The target is CheY chemotaxis protein, or a CheY-like receiver (REC) domain, from Qipengyuania.

Target sequence: MSLSNRILIVDDEALIAFDFEMTLVDAGYDVLGPATSLDEALDMVSEETPRAAVLDIDLNARPVWPLARKLRESGTHIVFVSANLRHEELATEFKDEPRLDKPVCEGDLLKALNQGLAEQPAHCH

Starting binder sequence: SAARRRRINRRRAEIRREFRKVLAEAGAHLKRAARKGRDPTAKDDEFMREFERLKAEWWRLRRQL

This is the structural model for those sequences.
Amino acid sequence: MSLSNRILIVDDEALIAFDFEMTLVDAGYDVLGPATSLDEALDMVSEETPRAAVLDIDLNARPVWPLARKLRESGTHIVFVSANLRHEELATEFKDEPRLDKPVCEGDLLKALNQGLAEQPAHCH
Amino acid sequence: SAARRRRINRRRAEIRREFRKVLAEAGAHLKRAARKGRDPTAKDDEFMREFERLKAEWWRLRRQL
């Protein structure tokens, strides 16, 4: 099954998730979600496998790892975002996936997505 | 037309900047209220109404493209 053309956004802070959505929509991407909980996101990906995902790590005191594992097994390009990047899983299990510290710069987000999508975003400073 | 599309996208960029300012103010307010043990309910409602207004306008303009 091929990956859909959409980018999943998962962040339990709905307004931050919308800020990511505006960034992606203006860059020409289609968005899946945004989802504001782990369970909502797992439900969405059971029906559609996105080409990439922007994942907040701490989702209402539940870590994103079950979703991230499912998405990686499906070939989805994962970009993590977090206010705290000191998770052991980022140093071990997900050492090769890009991670961005919040607040996230638009250019850095688009660059991290392009690592797996073969597009080059404008620089962010 | 291209000129019209450029004007709409300029306004949408202004809305994004305003959204981010309100988000930063709401985040700072919430942190101060939590430290002091105060209920920020009335101010949260004001921030949420502003976010909803900005979000609705941003999508409305997007649909005109």
């Amino acid at each position: 099954m091929s990956l859909s053309n959409r980018i999943l956004i998962v962040d339990d802070e709905a307004l931050i998730a919308f800020d990511f959505e505006m960034t992606l929509v203006d860059a020409g991407y289609d968005v899946l979600g945004p989802a504001t909980s782990l369970d909502e996101a797992l439900d969405m990906v059971s029906e559609e496998t996105p080409r990439a995902a922007v994942l907040d790590i701490d989702l209402n005191a539940r870590p994103v790892w079950p979703l991230a594992r499912k998405l990686r097994e499906s070939g989805t390009h994962i970009v993590f975002v977090s206010a705290n990047l000191r998770h052991e899983e980022l140093a071990t299990e997900f050492k090769d996936e890009p991670r961005l510290d919040k607040p996230v710069c638009e250019g850095d987000l688009l660059k991290a997505l392009n690592q797996g999508l073969a597009e080059q975003p404008a620089h962010c400073h | 037309s291209a000129a019209r599309r450029r004007r709409i996208n300029r306004r949408r960029a202004e809305i994004r900047r305003e959204f981010r300012k309100v988000l930063a103010e709401a985040g700072a307010h919430l942190k101060r209220a939590a430290r002091k043990g105060r209920d920020p309910t009335a101010k949260d409602d004001e921030f949420m109404r502003e976010f909803e207004r900005l979000k609705a306008e941003w999508w409305r303009l997007r649909r005109q493209l």

All structures and binding outcomes described here are computed predictions, and none has been measured.

## Mutant 1

The binder receives two swaps, p.Phe19Met and p.Arg62His. Phe19, on its first helix, lies against target Leu15, Phe18, Asp19 and Met22, while Arg62, on its second, touches target Val25.

The pair is predicted to diminish binding, so the starting design remains the baseline. His62 still meets target Val25 and binder Arg16 gains a hydrogen bond to the backbone of target Asp19, but Met19 reaches only target Met22. Losing the ring's broad coverage is a plausible cause.

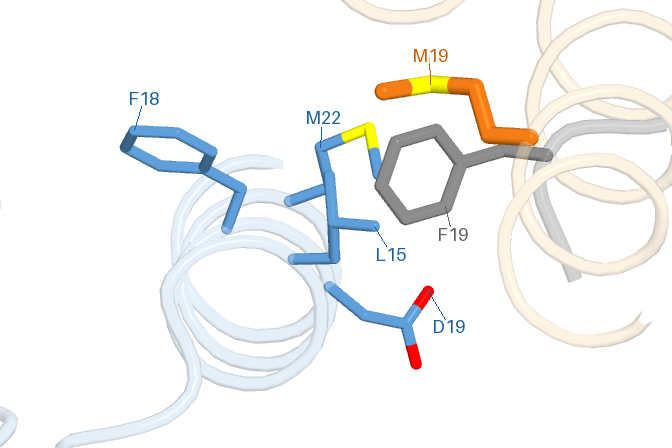
The p.Phe19Met swap, with the old side chain in gray, the new one in orange, and target Leu15, Phe18, Asp19 and Met22 in blue. The close-ups each come from a single predicted structure, whose polar contacts are dashed; the text follows the consensus of the predictions, so the two can differ.

## Mutant 2

Here p.Arg16His accompanies p.Lys55Val. Binder Arg16 forms salt bridges with target Asp26 and Glu106, hydrogen-bonds to Thr23 and touches Met22. Binder Lys55 rests on target Phe18.

Predicted binding is essentially unchanged, and the baseline stays. His16 hydrogen-bonds to target Asp19 and touches Met22 and Thr23, while binder positions 19, 55 and 59 all lose target Phe18. The new hydrogen bond may offset some of the losses.

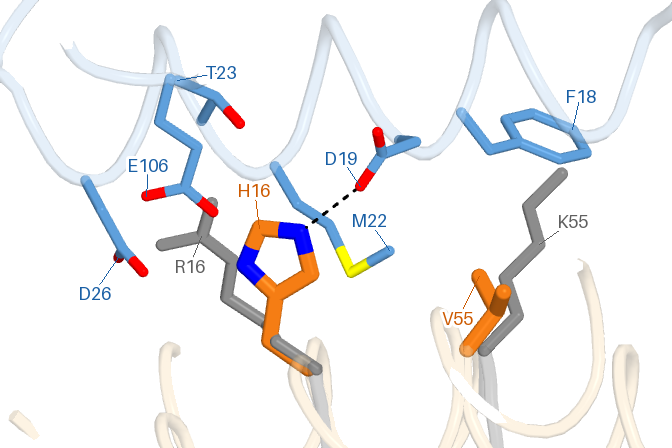
The p.Arg16His and p.Lys55Val swaps, with target Phe18, Asp19, Met22, Thr23, Asp26 and Glu106.

## Mutant 3

The swaps are p.Leu23Trp and p.Lys55Phe. Binder Leu23 sits against target Leu15 and Ile16, and binder Lys55 against target Phe18.

This mutant is a far poorer predicted binder and is set aside. It cannot be placed reliably on the target, so its contacts are unknown. One or both rings may be too bulky.

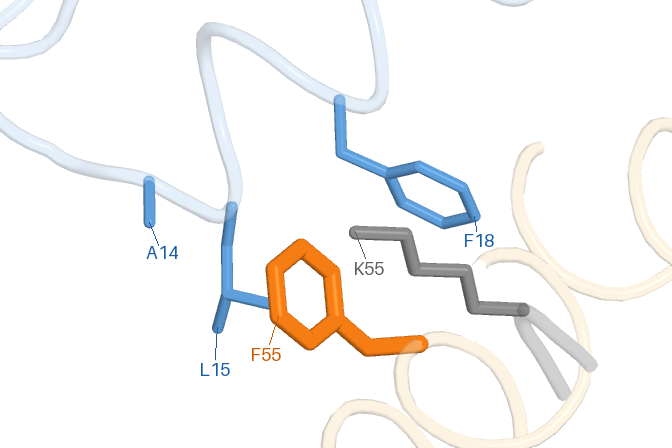
The p.Lys55Phe swap beside target Ala14, Leu15 and Phe18.

## Mutant 4

Two binder arginines change through p.Arg12Tyr and p.Arg20His. Arg12 forms a salt bridge with target Asp26, and Arg20 pairs with target Asp19 and hydrogen-bonds to Thr23.

Together the swaps are predicted to diminish binding sharply, and neither is kept. No dependable bound arrangement emerges, perhaps because two positive charges facing an acidic surface disappear at once.

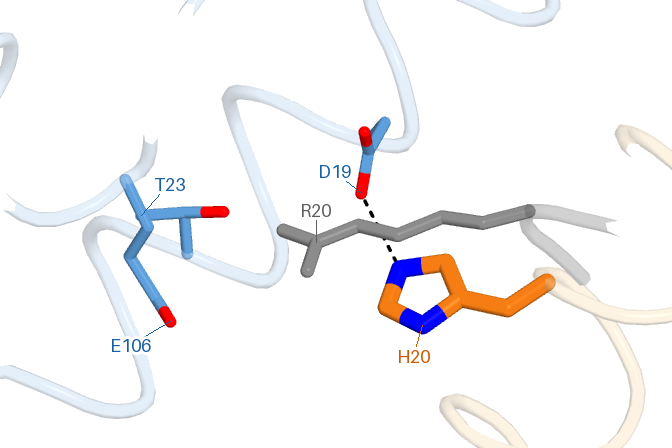
The p.Arg20His swap near target Asp19, Thr23 and Glu106.

## Mutant 5

A single swap, p.Arg12Lys, replaces a binder arginine that pairs with target Asp26.

It is predicted to boost binding, and the mutant becomes the baseline. Lys12 preserves the salt bridge. Elsewhere, binder Arg16 gains a hydrogen bond to the backbone of target Asp19, and binder Phe51 meets target Ala14. Delivering the same charge on a shorter side chain may let the helices settle more snugly.

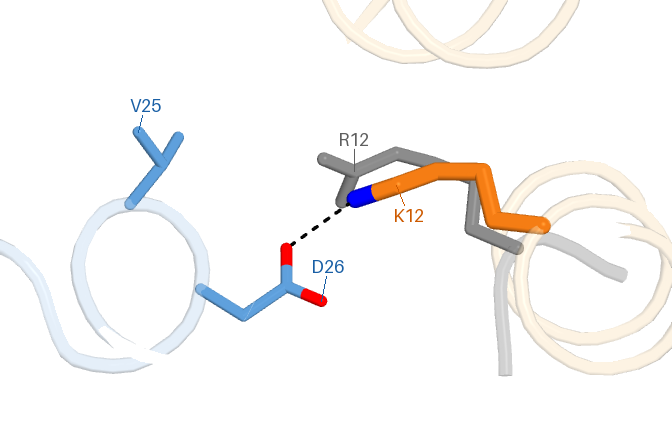
The p.Arg12Lys swap with target Val25 and Asp26.

## Mutant 6

With p.Leu23His, histidine replaces the binder leucine that touches target Leu15 and Ile16.

The result is a poorer predicted binder, so Leu23 stays. His23 reaches only target Leu15. Binder Phe19 also loses target Asp19, and binder Phe51 loses target Ala14 and Phe18. A polar ring probably suits this aliphatic patch less well than leucine does.

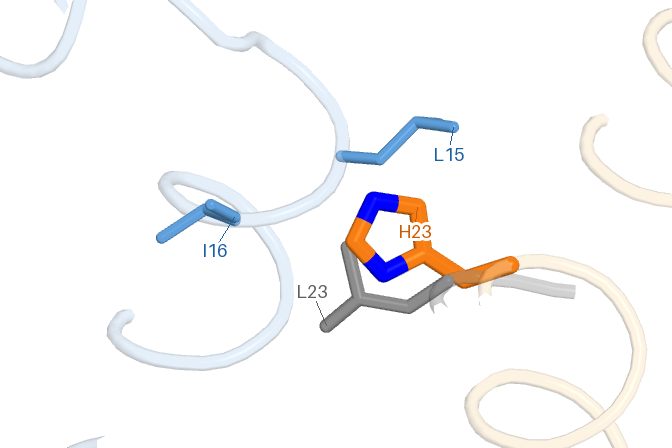
The p.Leu23His swap beside target Leu15 and Ile16.

## Mutant 7

This mutant combines p.Phe19Ala and p.Trp58Tyr. Binder Phe19 covers target Leu15, Phe18, Asp19 and Met22, and binder Trp58 spans target Phe18, Met22, Val25 and Asp26.

Predicted binding is greatly diminished, and the baseline stands. The binder's position on the target becomes uncertain. Shrinking both side chains likely hollows out the hydrophobic center of the interface, though their shares cannot be separated.

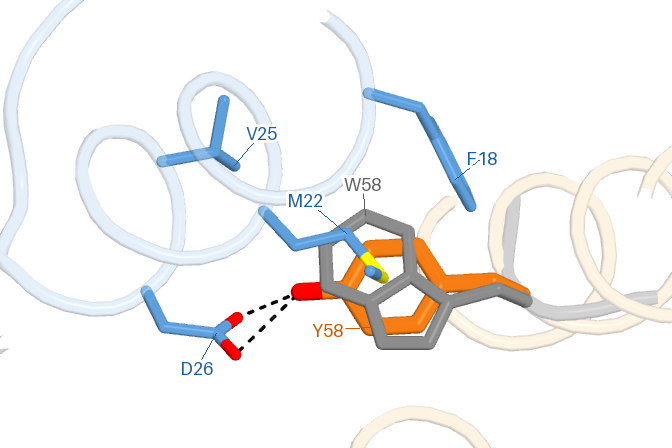
The p.Trp58Tyr swap with target Phe18, Met22, Val25 and Asp26.

## Mutant 8

The swap p.Arg62Gly falls near the binder's C terminus, where Arg62 leans on target Val25.

A much poorer predicted binder results, and the swap is dropped. Gly62 makes no lasting contact, binder Trp58 loses target Phe18, and binder Phe51 loses target Ala14. Glycine has no side chain to offer and may also loosen the helix that carries these rings.

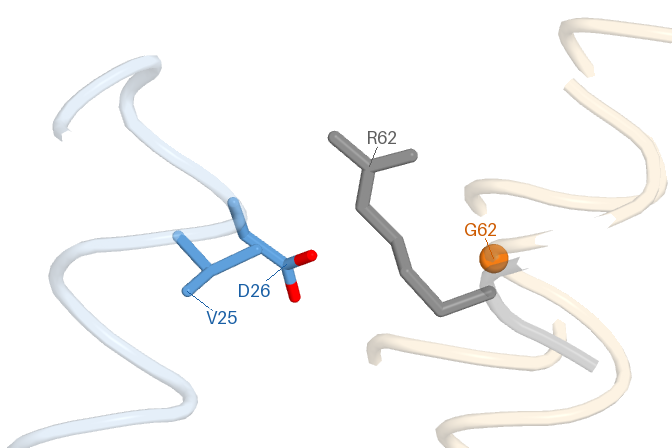
The p.Arg62Gly swap near target Val25 and Asp26.

## Mutant 9

Next come p.Arg16Trp and p.Phe19His. In the current baseline, binder Arg16 bridges to target Asp19 and Glu106, hydrogen-bonds to Thr23 and the Asp19 backbone, and touches Met22. Binder Phe19 contacts target Leu15, Phe18, Asp19 and Met22.

The combination is predicted to diminish binding severely and is not retained. His19 keeps those neighbors and adds a hydrogen bond to the backbone of target Leu15. Trp16 hydrogen-bonds to target Asp19 and touches Met22, but cannot form salt bridges. Binder Arg20 loses target Glu106, and binder Trp59 loses target Phe18. Lost charge pairing and a polar ring in a greasy site could both contribute.

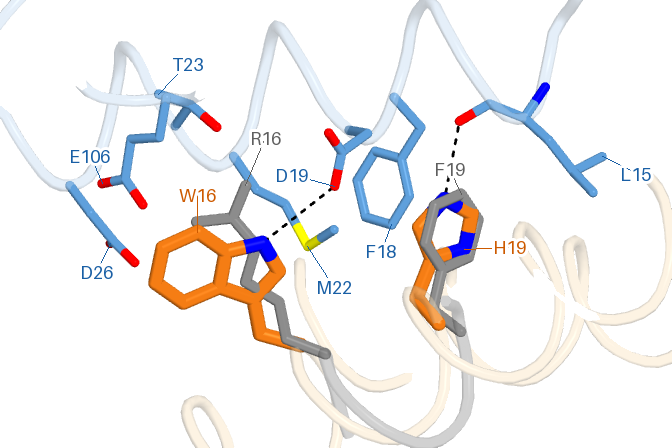
The p.Arg16Trp and p.Phe19His swaps among target Leu15, Phe18, Asp19, Met22, Thr23, Asp26 and Glu106.

## Mutant 10

The swaps p.Phe19Ser and p.Trp58Val replace two binder rings that share target Phe18 and Met22.

This is a far poorer predicted binder, leaving the baseline in place. No trustworthy complex is obtained. As in mutant 7, the smaller side chains probably leave the target's hydrophobic surface poorly covered.

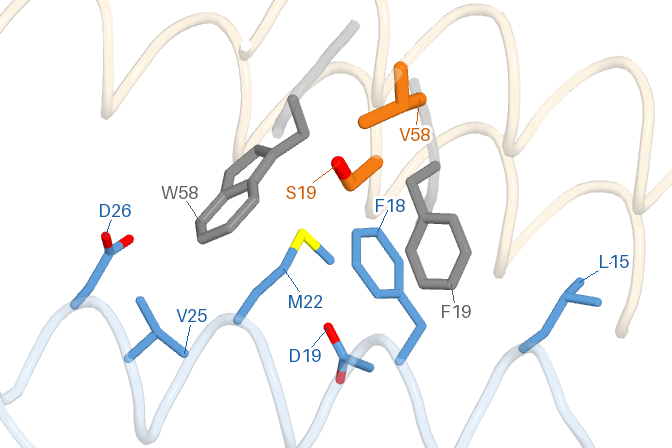
The p.Phe19Ser and p.Trp58Val swaps laid onto the baseline's pose, with target Leu15, Phe18, Asp19, Met22, Val25 and Asp26.

## Mutant 11

Now p.Arg62His appears alone, at the binder position touching target Val25.

The mutant is a better predicted binder and takes over as the baseline, carrying Lys12 and His62. Histidine touches the same valine, so the contacts do not explain the gain. The result does suggest that p.Phe19Met was the liability in mutant 1.

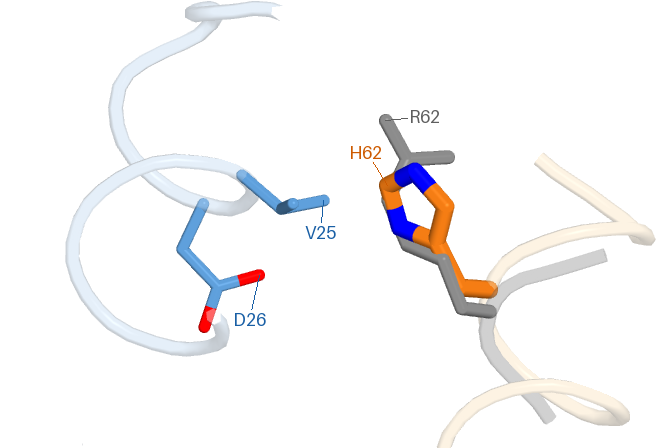
The p.Arg62His swap beside target Val25 and Asp26.

## Mutant 12

This mutant pairs p.Arg16Val with p.Phe19Arg. Binder Arg16 supplies salt bridges to target Asp19 and Glu106, while binder Phe19 lies over target Leu15, Phe18, Asp19 and Met22.

The swaps are predicted to diminish binding greatly and are discarded. The modelled placement is too uncertain to show contacts. A likely difficulty is the reversed chemistry, with a nonpolar residue facing acids and a charge facing mostly nonpolar groups.

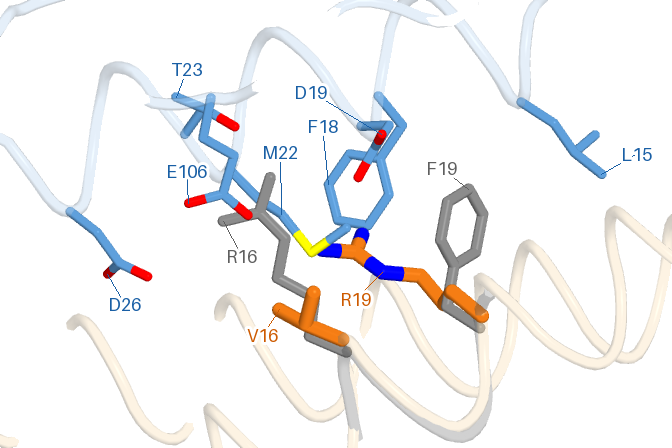
The p.Arg16Val and p.Phe19Arg swaps superimposed on the baseline's pose, with target residues including Leu15, Phe18, Asp19, Met22 and Glu106.

## Mutant 13

Here p.Leu23His comes with p.Ala26Arg. Binder Leu23 contacts target Leu15 and Ile16, whereas binder Ala26 only grazes that leucine.

Predicted binding holds about level, and neither swap is adopted. His23 and Arg26 both rest on target Leu15, and the contacts lost in mutant 6 are lost again. Since histidine alone was unfavorable there, Arg26 may be compensating.

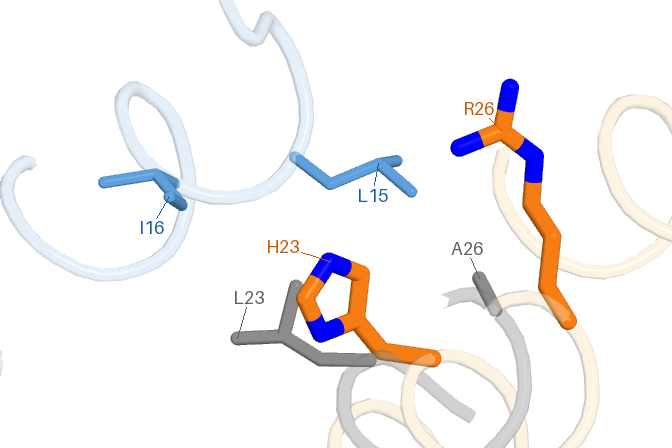
The p.Leu23His and p.Ala26Arg swaps with target Leu15 and Ile16.

## Mutant 14

The single swap p.Phe19Ile replaces the binder ring that meets target Leu15, Phe18, Asp19 and Met22.

It is predicted to diminish binding, so the baseline is unchanged. Ile19 holds target Phe18 and Met22 but no longer reaches Leu15 or Asp19. Isoleucine is suitably hydrophobic, but its smaller footprint probably buries less of the target.

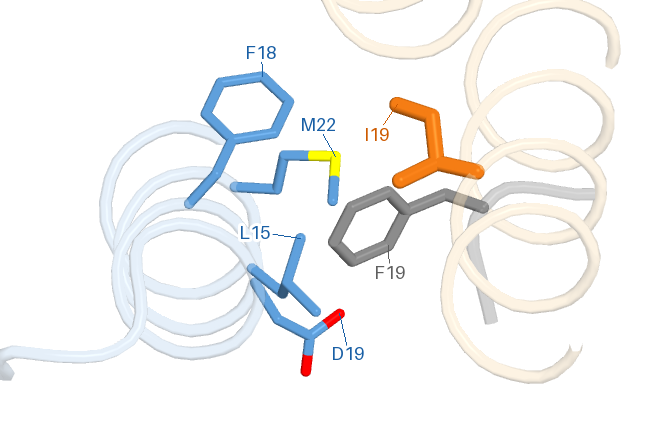
The p.Phe19Ile swap among target Leu15, Phe18, Asp19 and Met22.

## Mutant 15

The swaps p.Phe19Ile and p.Ala26Arg are made together. Binder Phe19 spans target Leu15, Phe18, Asp19 and Met22, and binder Ala26 just brushes target Leu15.

The pair is predicted to boost binding greatly, and both enter the baseline. Ile19 again touches only target Phe18 and Met22, but Arg26 forms a salt bridge with Glu13 in a target loop, and binder Val22 now meets target Leu15. Mutant 14 lacks only Arg26, so arginine makes the difference in this setting, plausibly through the new bridge. Whether it needs Ile19 is unknown, because p.Ala26Arg is not tested alone.

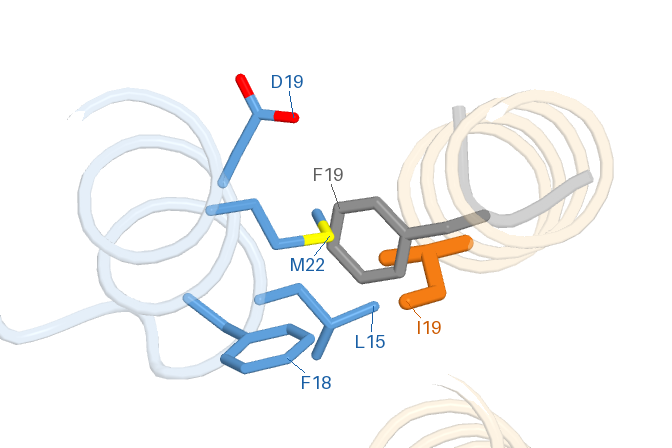
The p.Phe19Ile swap of this pair, with target Leu15, Phe18, Asp19 and Met22.

## Mutant 16

On the binder's second helix, p.Lys55Tyr joins p.Trp59Lys. Lys55 touches target Phe18, and Trp59 covers target Phe18, Glu21 and Val25.

The mutant is a much poorer predicted binder and is not carried forward. Tyr55 keeps target Phe18 and hydrogen-bonds to Glu21, but Lys59 finds no stable partner and the binder shifts. Its Arg16 gains target Asp26 and its Arg20 gains target Leu15, while its Ile19, Val22 and Leu23 lose target Phe18, Leu15 and Ile16, respectively. Removing the tryptophan may unseat the helices, although the tyrosine could contribute.

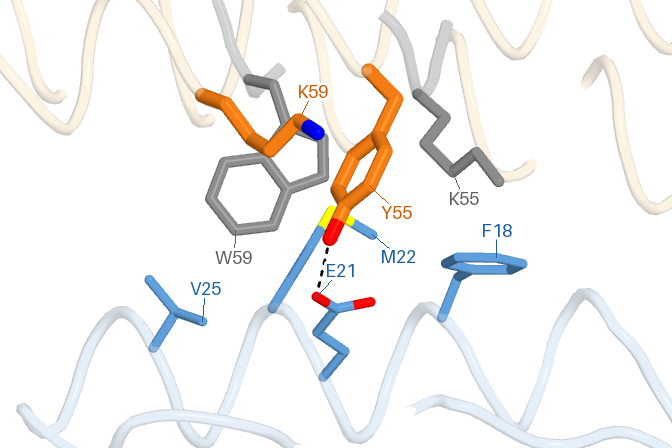
The p.Lys55Tyr and p.Trp59Lys swaps with target Phe18, Glu21, Met22 and Val25.

## Mutant 17

The swap p.Arg20His changes a binder arginine that now bridges to target Asp19 and Glu106.

Predicted binding is about the same, and Arg20 is retained. His20 gives up the salt bridges but touches and hydrogen-bonds to target Asp19, which may be enough. This hints that mutant 4 suffered from p.Arg12Tyr or from the combination, though its baseline differed.

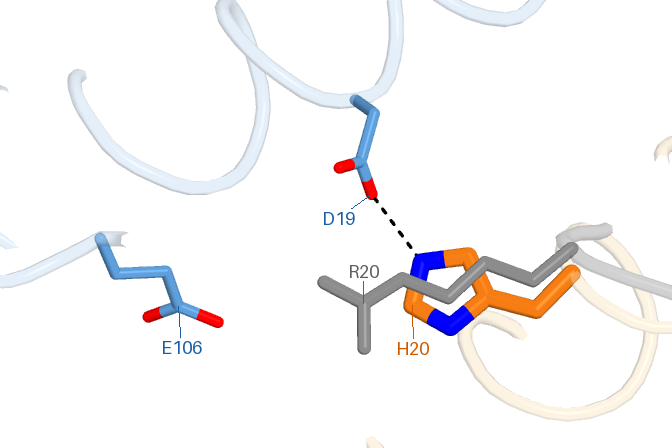
The p.Arg20His swap near target Asp19 and Glu106.

## What the target wants

The best design is mutant 15, a far better predicted binder than the start. It carries p.Arg12Lys, p.Phe19Ile, p.Ala26Arg and p.Arg62His.

Final binder sequence: SAARRRRINRRKAEIRREIRKVLAERGAHLKRAARKGRDPTAKDDEFMREFERLKAEWWRLHRQL

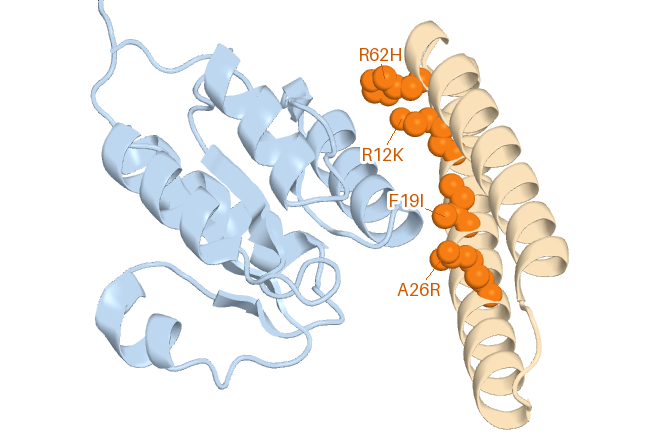
The whole final complex, with the target in pale blue, the binder in pale orange, and side chains that differ from the start as orange spheres.

The predictions favor a binder that covers the hydrophobic stripe formed by target Leu15, Ile16, Phe18, Met22 and Val25. The binder's first helix supplies Ile19, Val22 and Leu23, and its second supplies Met48, Phe51, Trp58 and Trp59. Position 19 does best with a sizeable nonpolar side chain: phenylalanine beats isoleucine in the direct comparison, yet isoleucine serves well alongside Arg26. Leucine is preferred to histidine at 23, and histidine to arginine at 62.

Around that stripe, the predictions favor positive charges facing acids: binder Lys12 with target Asp26, binder Arg16 with target Asp19 and Glu106, and binder Arg26 with target Glu13. Histidine is tolerated at binder position 20, and at 16 when accompanied by Val55.

They disfavor glycine at binder position 62. On the less direct evidence of paired swaps, they also disfavor small, polar or charged residues at 19, replacing either tryptophan, putting tryptophan or valine at 16, adding bulky rings at both 23 and 55, and removing the charges at 12 and 20 together.